# Fitting a nanobody to a SPOR domain, mutation by mutation

The site on this SPOR domain-containing protein from *Paenacidovorax monticola* poses a mixed chemical problem. Its strands expose hydrophobic side chains and backbone groups, with charges of both signs close by, so a binder has to cover the greasy parts without stranding the polar ones. All structures here are predictions, and the binding verdicts come from scoring their interfaces rather than from measurement.

Target sequence: MQAKRYYITVGVFADGANARKVDKQLRQAKLPTQVQTVGTNKGEYTRVRAGPFRKASEARAAARRIRAMGLEAVVFQQR

Starting nanobody: EVQLVESGGGLVEAGGSLRLSCVASGLTFSRFYMAWFRQVPGQEREFVSHISRSGGSTYYADSVKGRFTISRDNAKNAMYLQMNELKPDDTAVYYCAALLSKDPDYSAPELYEFWGQGTQVTVSS

The two are predicted to dock like this:
């Protein structure tokens, strides 16, 4: 099963409370979200993405909605 | 589509200089922290330098501090690495990378979501 997946990067946060606030905004807009902890030698960071989306057009439409909320949104394709 | 394209690599004698460029498209460049990493085959990527969104804050790995200078020109969507006093140990593929974040001090490659294809730097003795 080699379905293509699109995601929207929204940001990487040192403060998990800020990441949870953004995640909540995305969920309230009924967008799929992913929240990932990234461990480093300087501590833990939280990455927030919207997705997955099956089509690029869906991802682009979602990115426009995210930007309308005052957030950055960059669409990318995962291999 | 996000693209990061490095250029300026090549072969240079030890003690020489090179200037690398990274030109970005498909993103709002001024909102991204930018970094250079390098890699020798069979080894993990090594942090070289990063620069804040405005260019006001820079950080360097100890192995390059005093010899390399990172800079950016947000009007041109470009980041640069001036490499002086090159040593054979600087031989590697150099990658530019981009991170969407408001906070500084991101030297870990796992944080960076967008990467260029790399440019080879070879320093001969």
């Amino acid at each position: 099963m080699q379905a293509k997946r699109y995601y929207i990067t929204v940001g990487v946060f040192a403060d998990g409370a800020n990441a949870r606030k953004v995640d909540k905004q995305l969920r309230q807009a009924k967008l799929p979200t992913q929240v990932q902890t990234v461990g480093t030698n300087k501590g833990e960071y939280t990455r927030v993405r919207a997705g997955p989306f099956r089509k690029a057009s869906e991802a682009r439409a979602a990115a426009r909605r995210i930007r309308a909320m005052g957030l950055e949104a960059v669409v990318f394709q995962q291999r | 589509e996000v693209q990061l394209v490095e250029s300026g690599g090549g072969l240079v004698e030890a003690g020489g200089s090179l200037r690398l460029s990274c030109v970005a498209s498909g993103l709002t460049f001024s909102r991204f922290y930018m970094a250079w990493f390098r890699q020798v085959p069979g080894q993990e990527r090594e942090f070289v330098s990063h620069i804040s969104r405005s260019g006001g804050s820079t950080y360097y790995a100890d192995s390059v501090k005093g010899r390399f200078t990172i800079s950016r020109d947000n009007a041109k969507n470009a980041m640069y690495l001036q490499m002086n006093e090159l040593k054979p140990d600087d031989t590697a593929v150099y990658y530019c990378a981009a991170l969407l974040s408001k906070d500084p001090d991101y030297s870990a490659p796992e944080l960076y979501e967008f990467w260029g294809q790399g440019t080879q730097v070879t320093v001969s003795s």

Numbering runs sequentially along each chain and follows no antibody scheme. The nanobody starts out gripping mainly with CDR3, helped by CDR1. Each design is built on the best so far, called the reference, and compared with it.

## L100R

L100R, in CDR3, is predicted to be harmful. Leu100 rests against target Val10, Gly11 and Glu72 and forms a backbone hydrogen bond with target Val12. Arginine yields no reliable pose, perhaps because a long, charged side chain suits this patch poorly, even with a glutamate nearby.

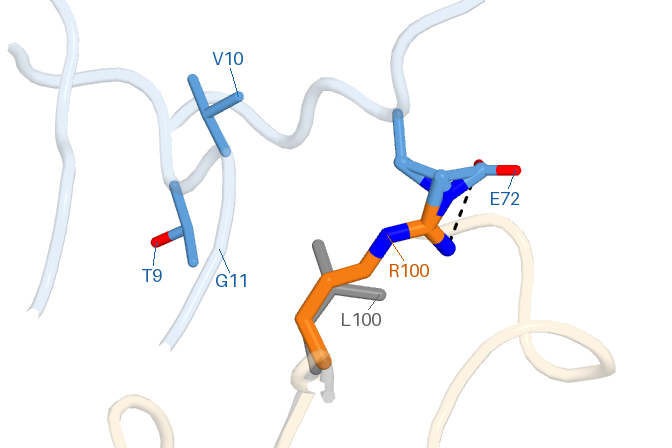
L100R beside target Val10, Gly11 and Glu72, with the old side chain gray, the new one orange and target residues blue. Dashes in these pictures mark polar contacts in a single prediction; a bond that most other predictions lack is treated as absent in the text.

## L111F

Predicted binding is weaker with L111F. This CDR3 leucine nestles against target Val38, Thr40 and Tyr45, and its backbone hydrogen-bonds to target Arg47. With phenylalanine the pose becomes uncertain, suggesting that shape matters here as well as hydrophobicity.

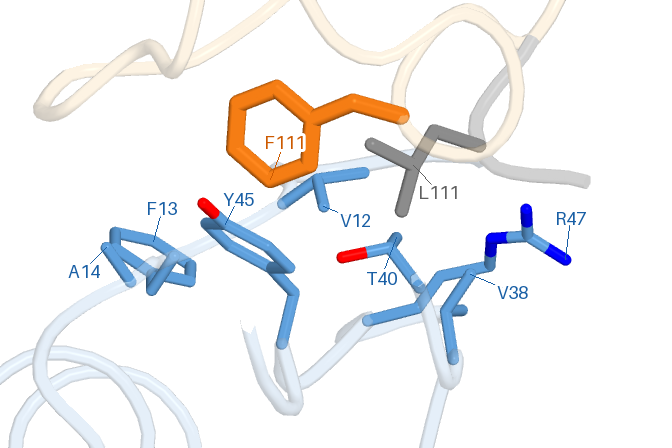
L111F near target Val38, Thr40, Tyr45 and Arg47.

## D103N and Y106D

This CDR3 pair is predicted to be helpful and becomes the reference. Asp103 only grazes target Ala14, and Asn103 makes no lasting contact. Tyr106 has no stable partner, whereas Asp106 hydrogen-bonds to target Thr40 and Tyr45 and sits against Lys42. Those contacts may contribute, but neither mutation is tested alone.

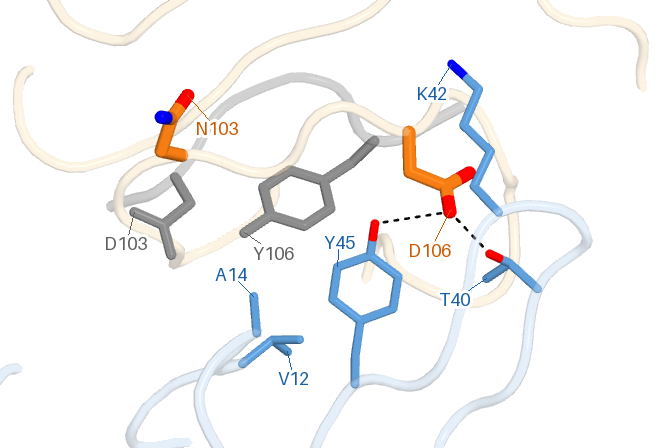
D103N and Y106D with target Ala14, Thr40, Lys42 and Tyr45.

## R31L, D106H and E113T

Together these give much weaker predicted binding, and no dependable pose. CDR1's Arg31 only brushes target Glu72 in the reference, but Asp106 has its hydrogen bonds to lose. Glu113, in CDR3, forms salt bridges with target Arg47 and Arg49 and a hydrogen bond with Thr9. Short, neutral threonine cannot replace those salt bridges, making it a plausible but unproven culprit.

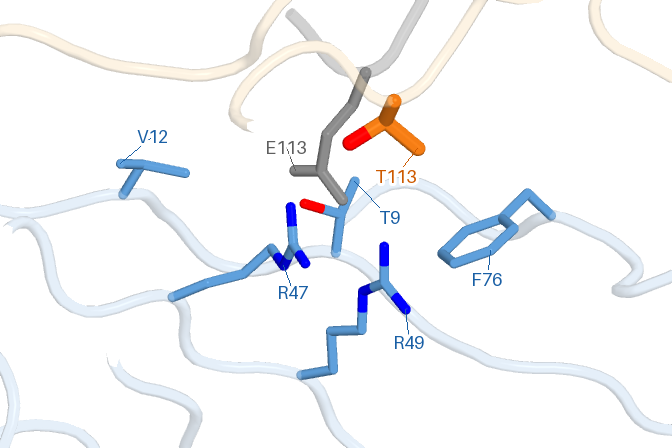
E113T facing target Thr9, Arg47 and Arg49.

## L100F

L100F is predicted to be very harmful. Leucine's fit against target Val10 and Glu72 gives way to an uncertain pose. A rigid ring may be too bulky where the binder backbone approaches target Val12.

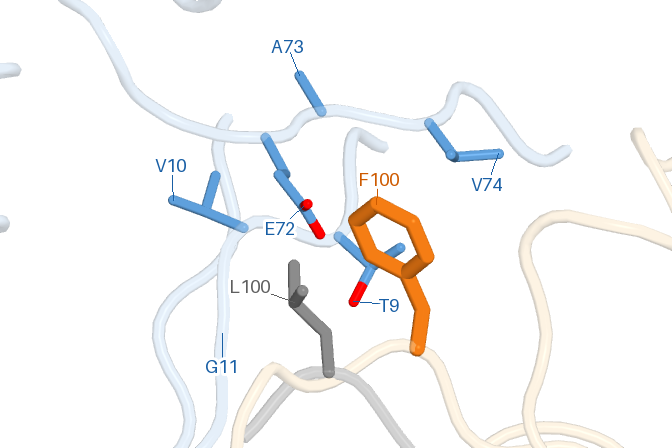
L100F beside target Val10, Gly11 and Glu72.

## L27T

In CDR1, L27T weakens predicted binding. Leu27 has no persistent target contact, and threonine just grazes target Val74. Farther away, binder Leu111 loses its backbone hydrogen bond to target Arg47. The local contacts do not explain the result.

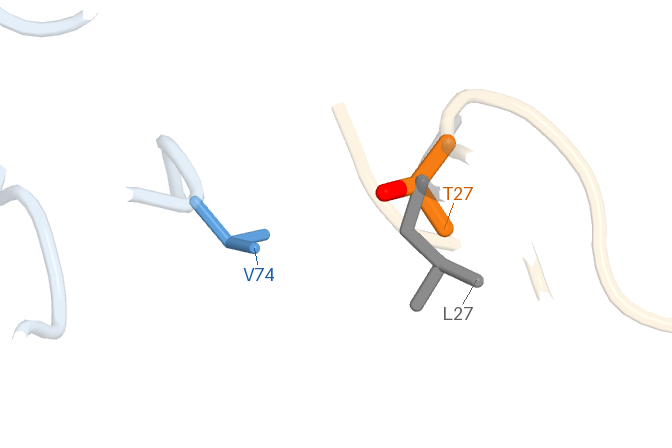
L27T near target Val74, with the old binder overlaid on the new pose.

## T28R, L100D and D106G

Predicted binding is far weaker for this trio, which has no reliable pose. CDR1's Thr28 has no regular contact to lose, but Gly106 removes a hydrogen-bonding side chain, and Asp100 puts a negative charge near target Val10 and Glu72. Burial and repulsion of that charge could both hurt, though the blame cannot be divided.

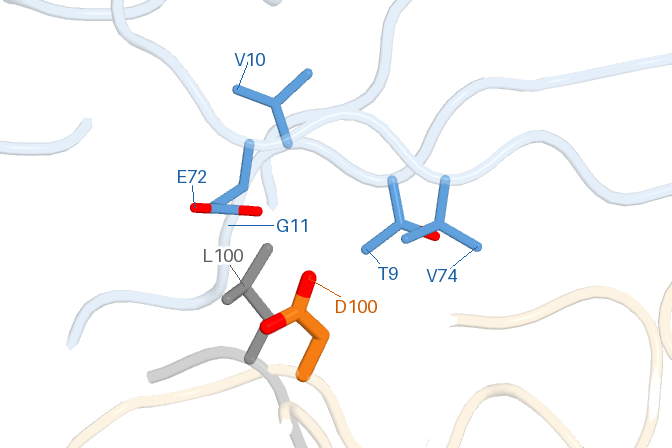
L100D near target Val10 and Glu72.

## L100I

Even the conservative L100I is predicted to be harmful. Isoleucine touches target Thr9, Glu72 and Val74, but leucine's Val10 contact and backbone hydrogen bond to Val12 are gone. Branching next to the backbone probably shifts how the loop sits.

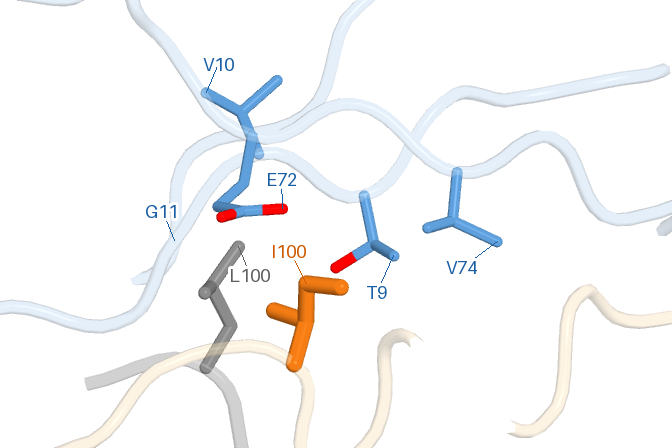
L100I among target Thr9, Val10, Glu72 and Val74.

## K102D

K102D, in CDR3, strengthens predicted binding and is carried forward. Lysine has no settled contact. Aspartate lies against target Phe13 and Ala14 and hydrogen-bonds to the backbone of Ala14 and Asp15, as well as to Asn18. A short carboxylate is a good acceptor for backbone NH groups, which likely explains the gain. It comes despite binder Leu111 losing its backbone bond to target Arg47.

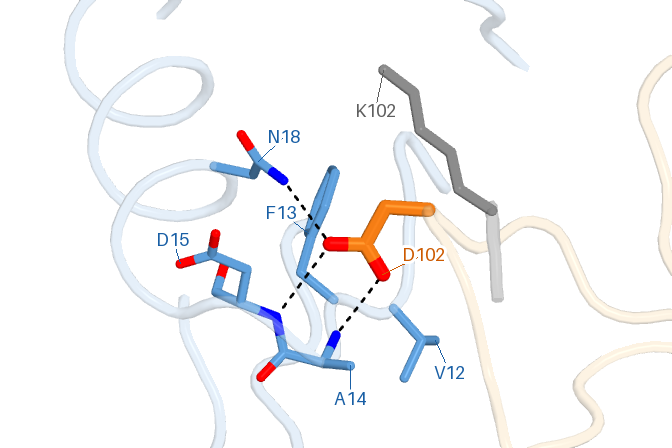
K102D beside target Phe13, Ala14, Asp15 and Asn18.

## D102F and A108K

This CDR3 pair is predicted to be severely harmful, leaving the pose unresolved. Phenylalanine cannot reproduce Asp102's side-chain hydrogen bonds, while lysine replaces a small alanine resting on target Thr40 with a long, charged chain. Either could be responsible.

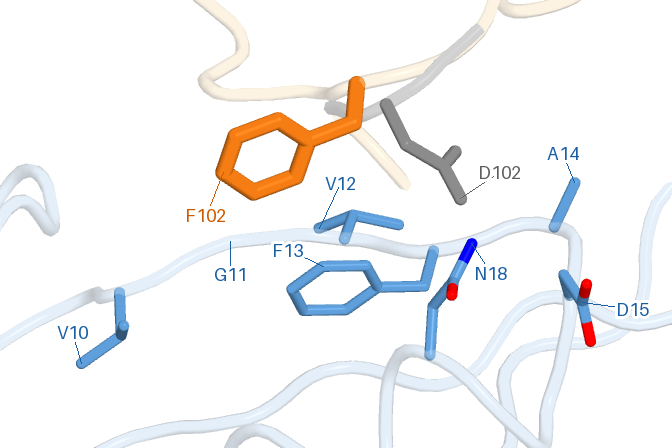
D102F near target Phe13, Ala14, Asp15 and Asn18.

## D106M and E113S

Much weaker predicted binding follows these two mutations, again without a trustworthy pose. Methionine gives up Asp106's polar contacts, and serine removes the charge that pairs with target Arg47 and Arg49. This fits an important role for Glu113 without isolating it.

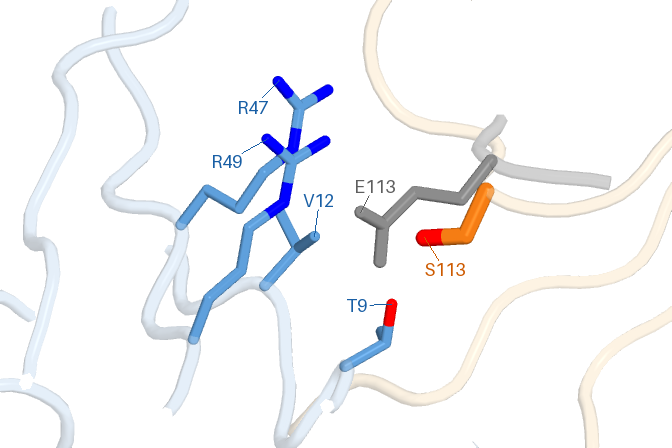
E113S facing target Thr9, Arg47 and Arg49.

## S101V, D106F and E110S

These CDR3 mutations are predicted to be very harmful, and no convincing pose emerges. Valine lacks the hydroxyl with which Ser101 can bond to the backbone of target Val12, and phenylalanine lacks Asp106's acceptors. Glu110 bonds to target Arg47 through its backbone, so serine's effect is harder to read.

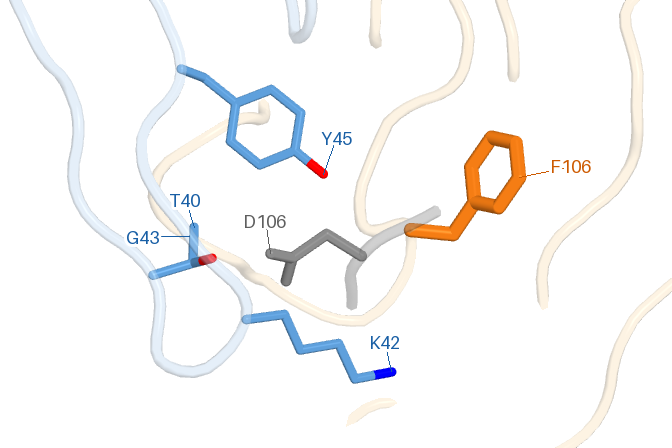
D106F near target Thr40, Lys42 and Tyr45.

## R31K

Predicted binding is stronger with R31K, which joins the reference. In the preceding reference, Arg31 touches target Glu72 and forms a salt bridge with it. Lysine keeps the touch without the bridge, so the contacts do not account for the gain.

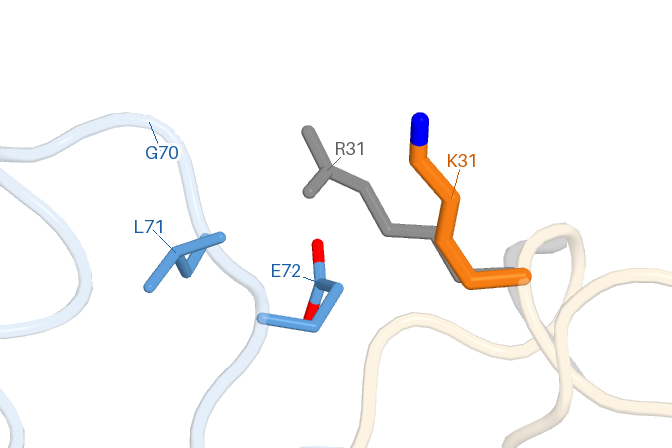
R31K beside target Glu72.

## L100I and L111Y

Replacing both leucines makes predicted binding far weaker and the pose uncertain. Ile100 is already unfavorable alone, and Tyr111 brings another ring to target Val38, Thr40 and Tyr45, where phenylalanine fares poorly. Both probably disturb the fit.

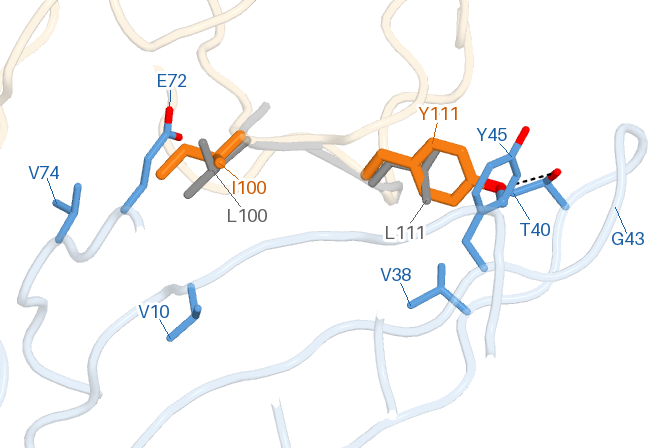
L100I and L111Y with target Val10, Val38, Thr40, Tyr45 and Glu72.

## L27F, T28S and D106Y

This combination is predicted to be helpful and becomes the reference. Phe27 packs against target Val74, which leucine only skims, and Ser28 retains the hydrogen bond that Thr28 by now makes to target Glu72.

Position 106 returns to tyrosine, giving up aspartate's hydrogen bonds and only brushing target Lys42. Its neighbors appear to compensate: binder Asn103 gains a backbone hydrogen bond to target Tyr45, and binder Asp105 bonds to target Thr40 and leans on Lys42. Asp106 is thus dispensable in this setting, though no single mutation can take the credit.

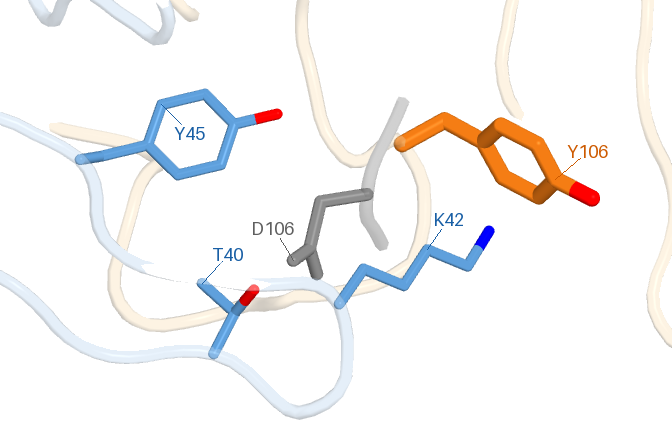
D106Y near target Thr40, Lys42 and Tyr45.

## S101N and D102I

Predicted binding is much weaker with this pair. Asn101 keeps serine's bond to the backbone of target Val12 and touches Gly11, but Ile102 holds none of aspartate's contacts. Binder Leu100 loses target Gly11 and its backbone bond to Val12, and binder Phe27 leaves target Val74. A new salt bridge from binder Lys31 to target Glu72 does not make up for this. Losing Asp102 plausibly loosens the loop, although Asn101 may contribute.

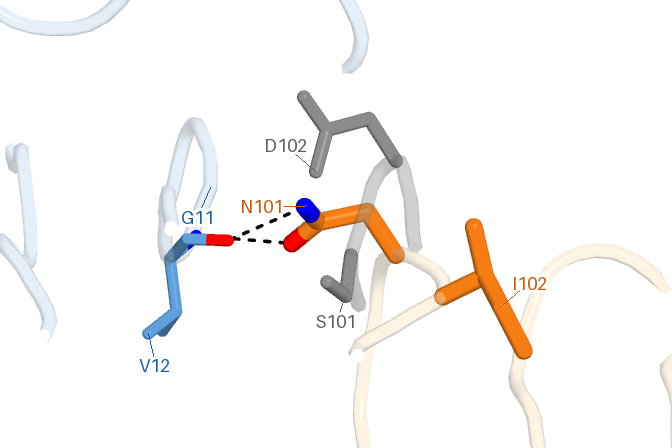
S101N and D102I near target Gly11 and Val12, with the old binder overlaid on the new pose.

## The resulting nanobody

The best design is the one made by L27F, T28S and D106Y. It differs from the start by L27F, T28S, R31K, K102D and D103N, and has much stronger predicted binding and a confidently modelled interface.

Final sequence: EVQLVESGGGLVEAGGSLRLSCVASGFSFSKFYMAWFRQVPGQEREFVSHISRSGGSTYYADSVKGRFTISRDNAKNAMYLQMNELKPDDTAVYYCAALLSDNPDYSAPELYEFWGQGTQVTVSS

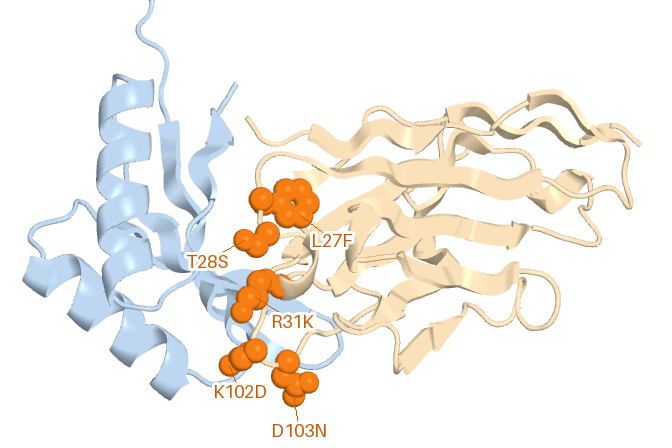
The final complex, with the target pale blue, the binder pale orange and side chains that differ from the start as orange spheres.

## What this target wants

The predictions favor leucine at binder position 100, pairing with the target strand at Val10 to Val12, and at 111, against target Val38, Thr40 and Tyr45. They also favor well-placed acids: Asp102 by target Ala14, Asp15 and Asn18, Asp105 by Lys42, and Glu113 by Arg47 and Arg49. Of these acids, only Asp102 is tested by a lone mutation.

Around that core, the best model has binder Phe27, Phe32 and Phe114 covering target Val74, small hydroxyl side chains at binder positions 28 and 101, and lysine at 31 beside target Glu72. Position 106 accepts aspartate or tyrosine, depending on context.

The predictions argue against rings at 100 or 111, charge or beta-branching at 100, and threonine at 27. With less certainty, since other mutations accompany them, they also disfavor hydrophobic replacements for Asp102 and neutral ones for Glu113.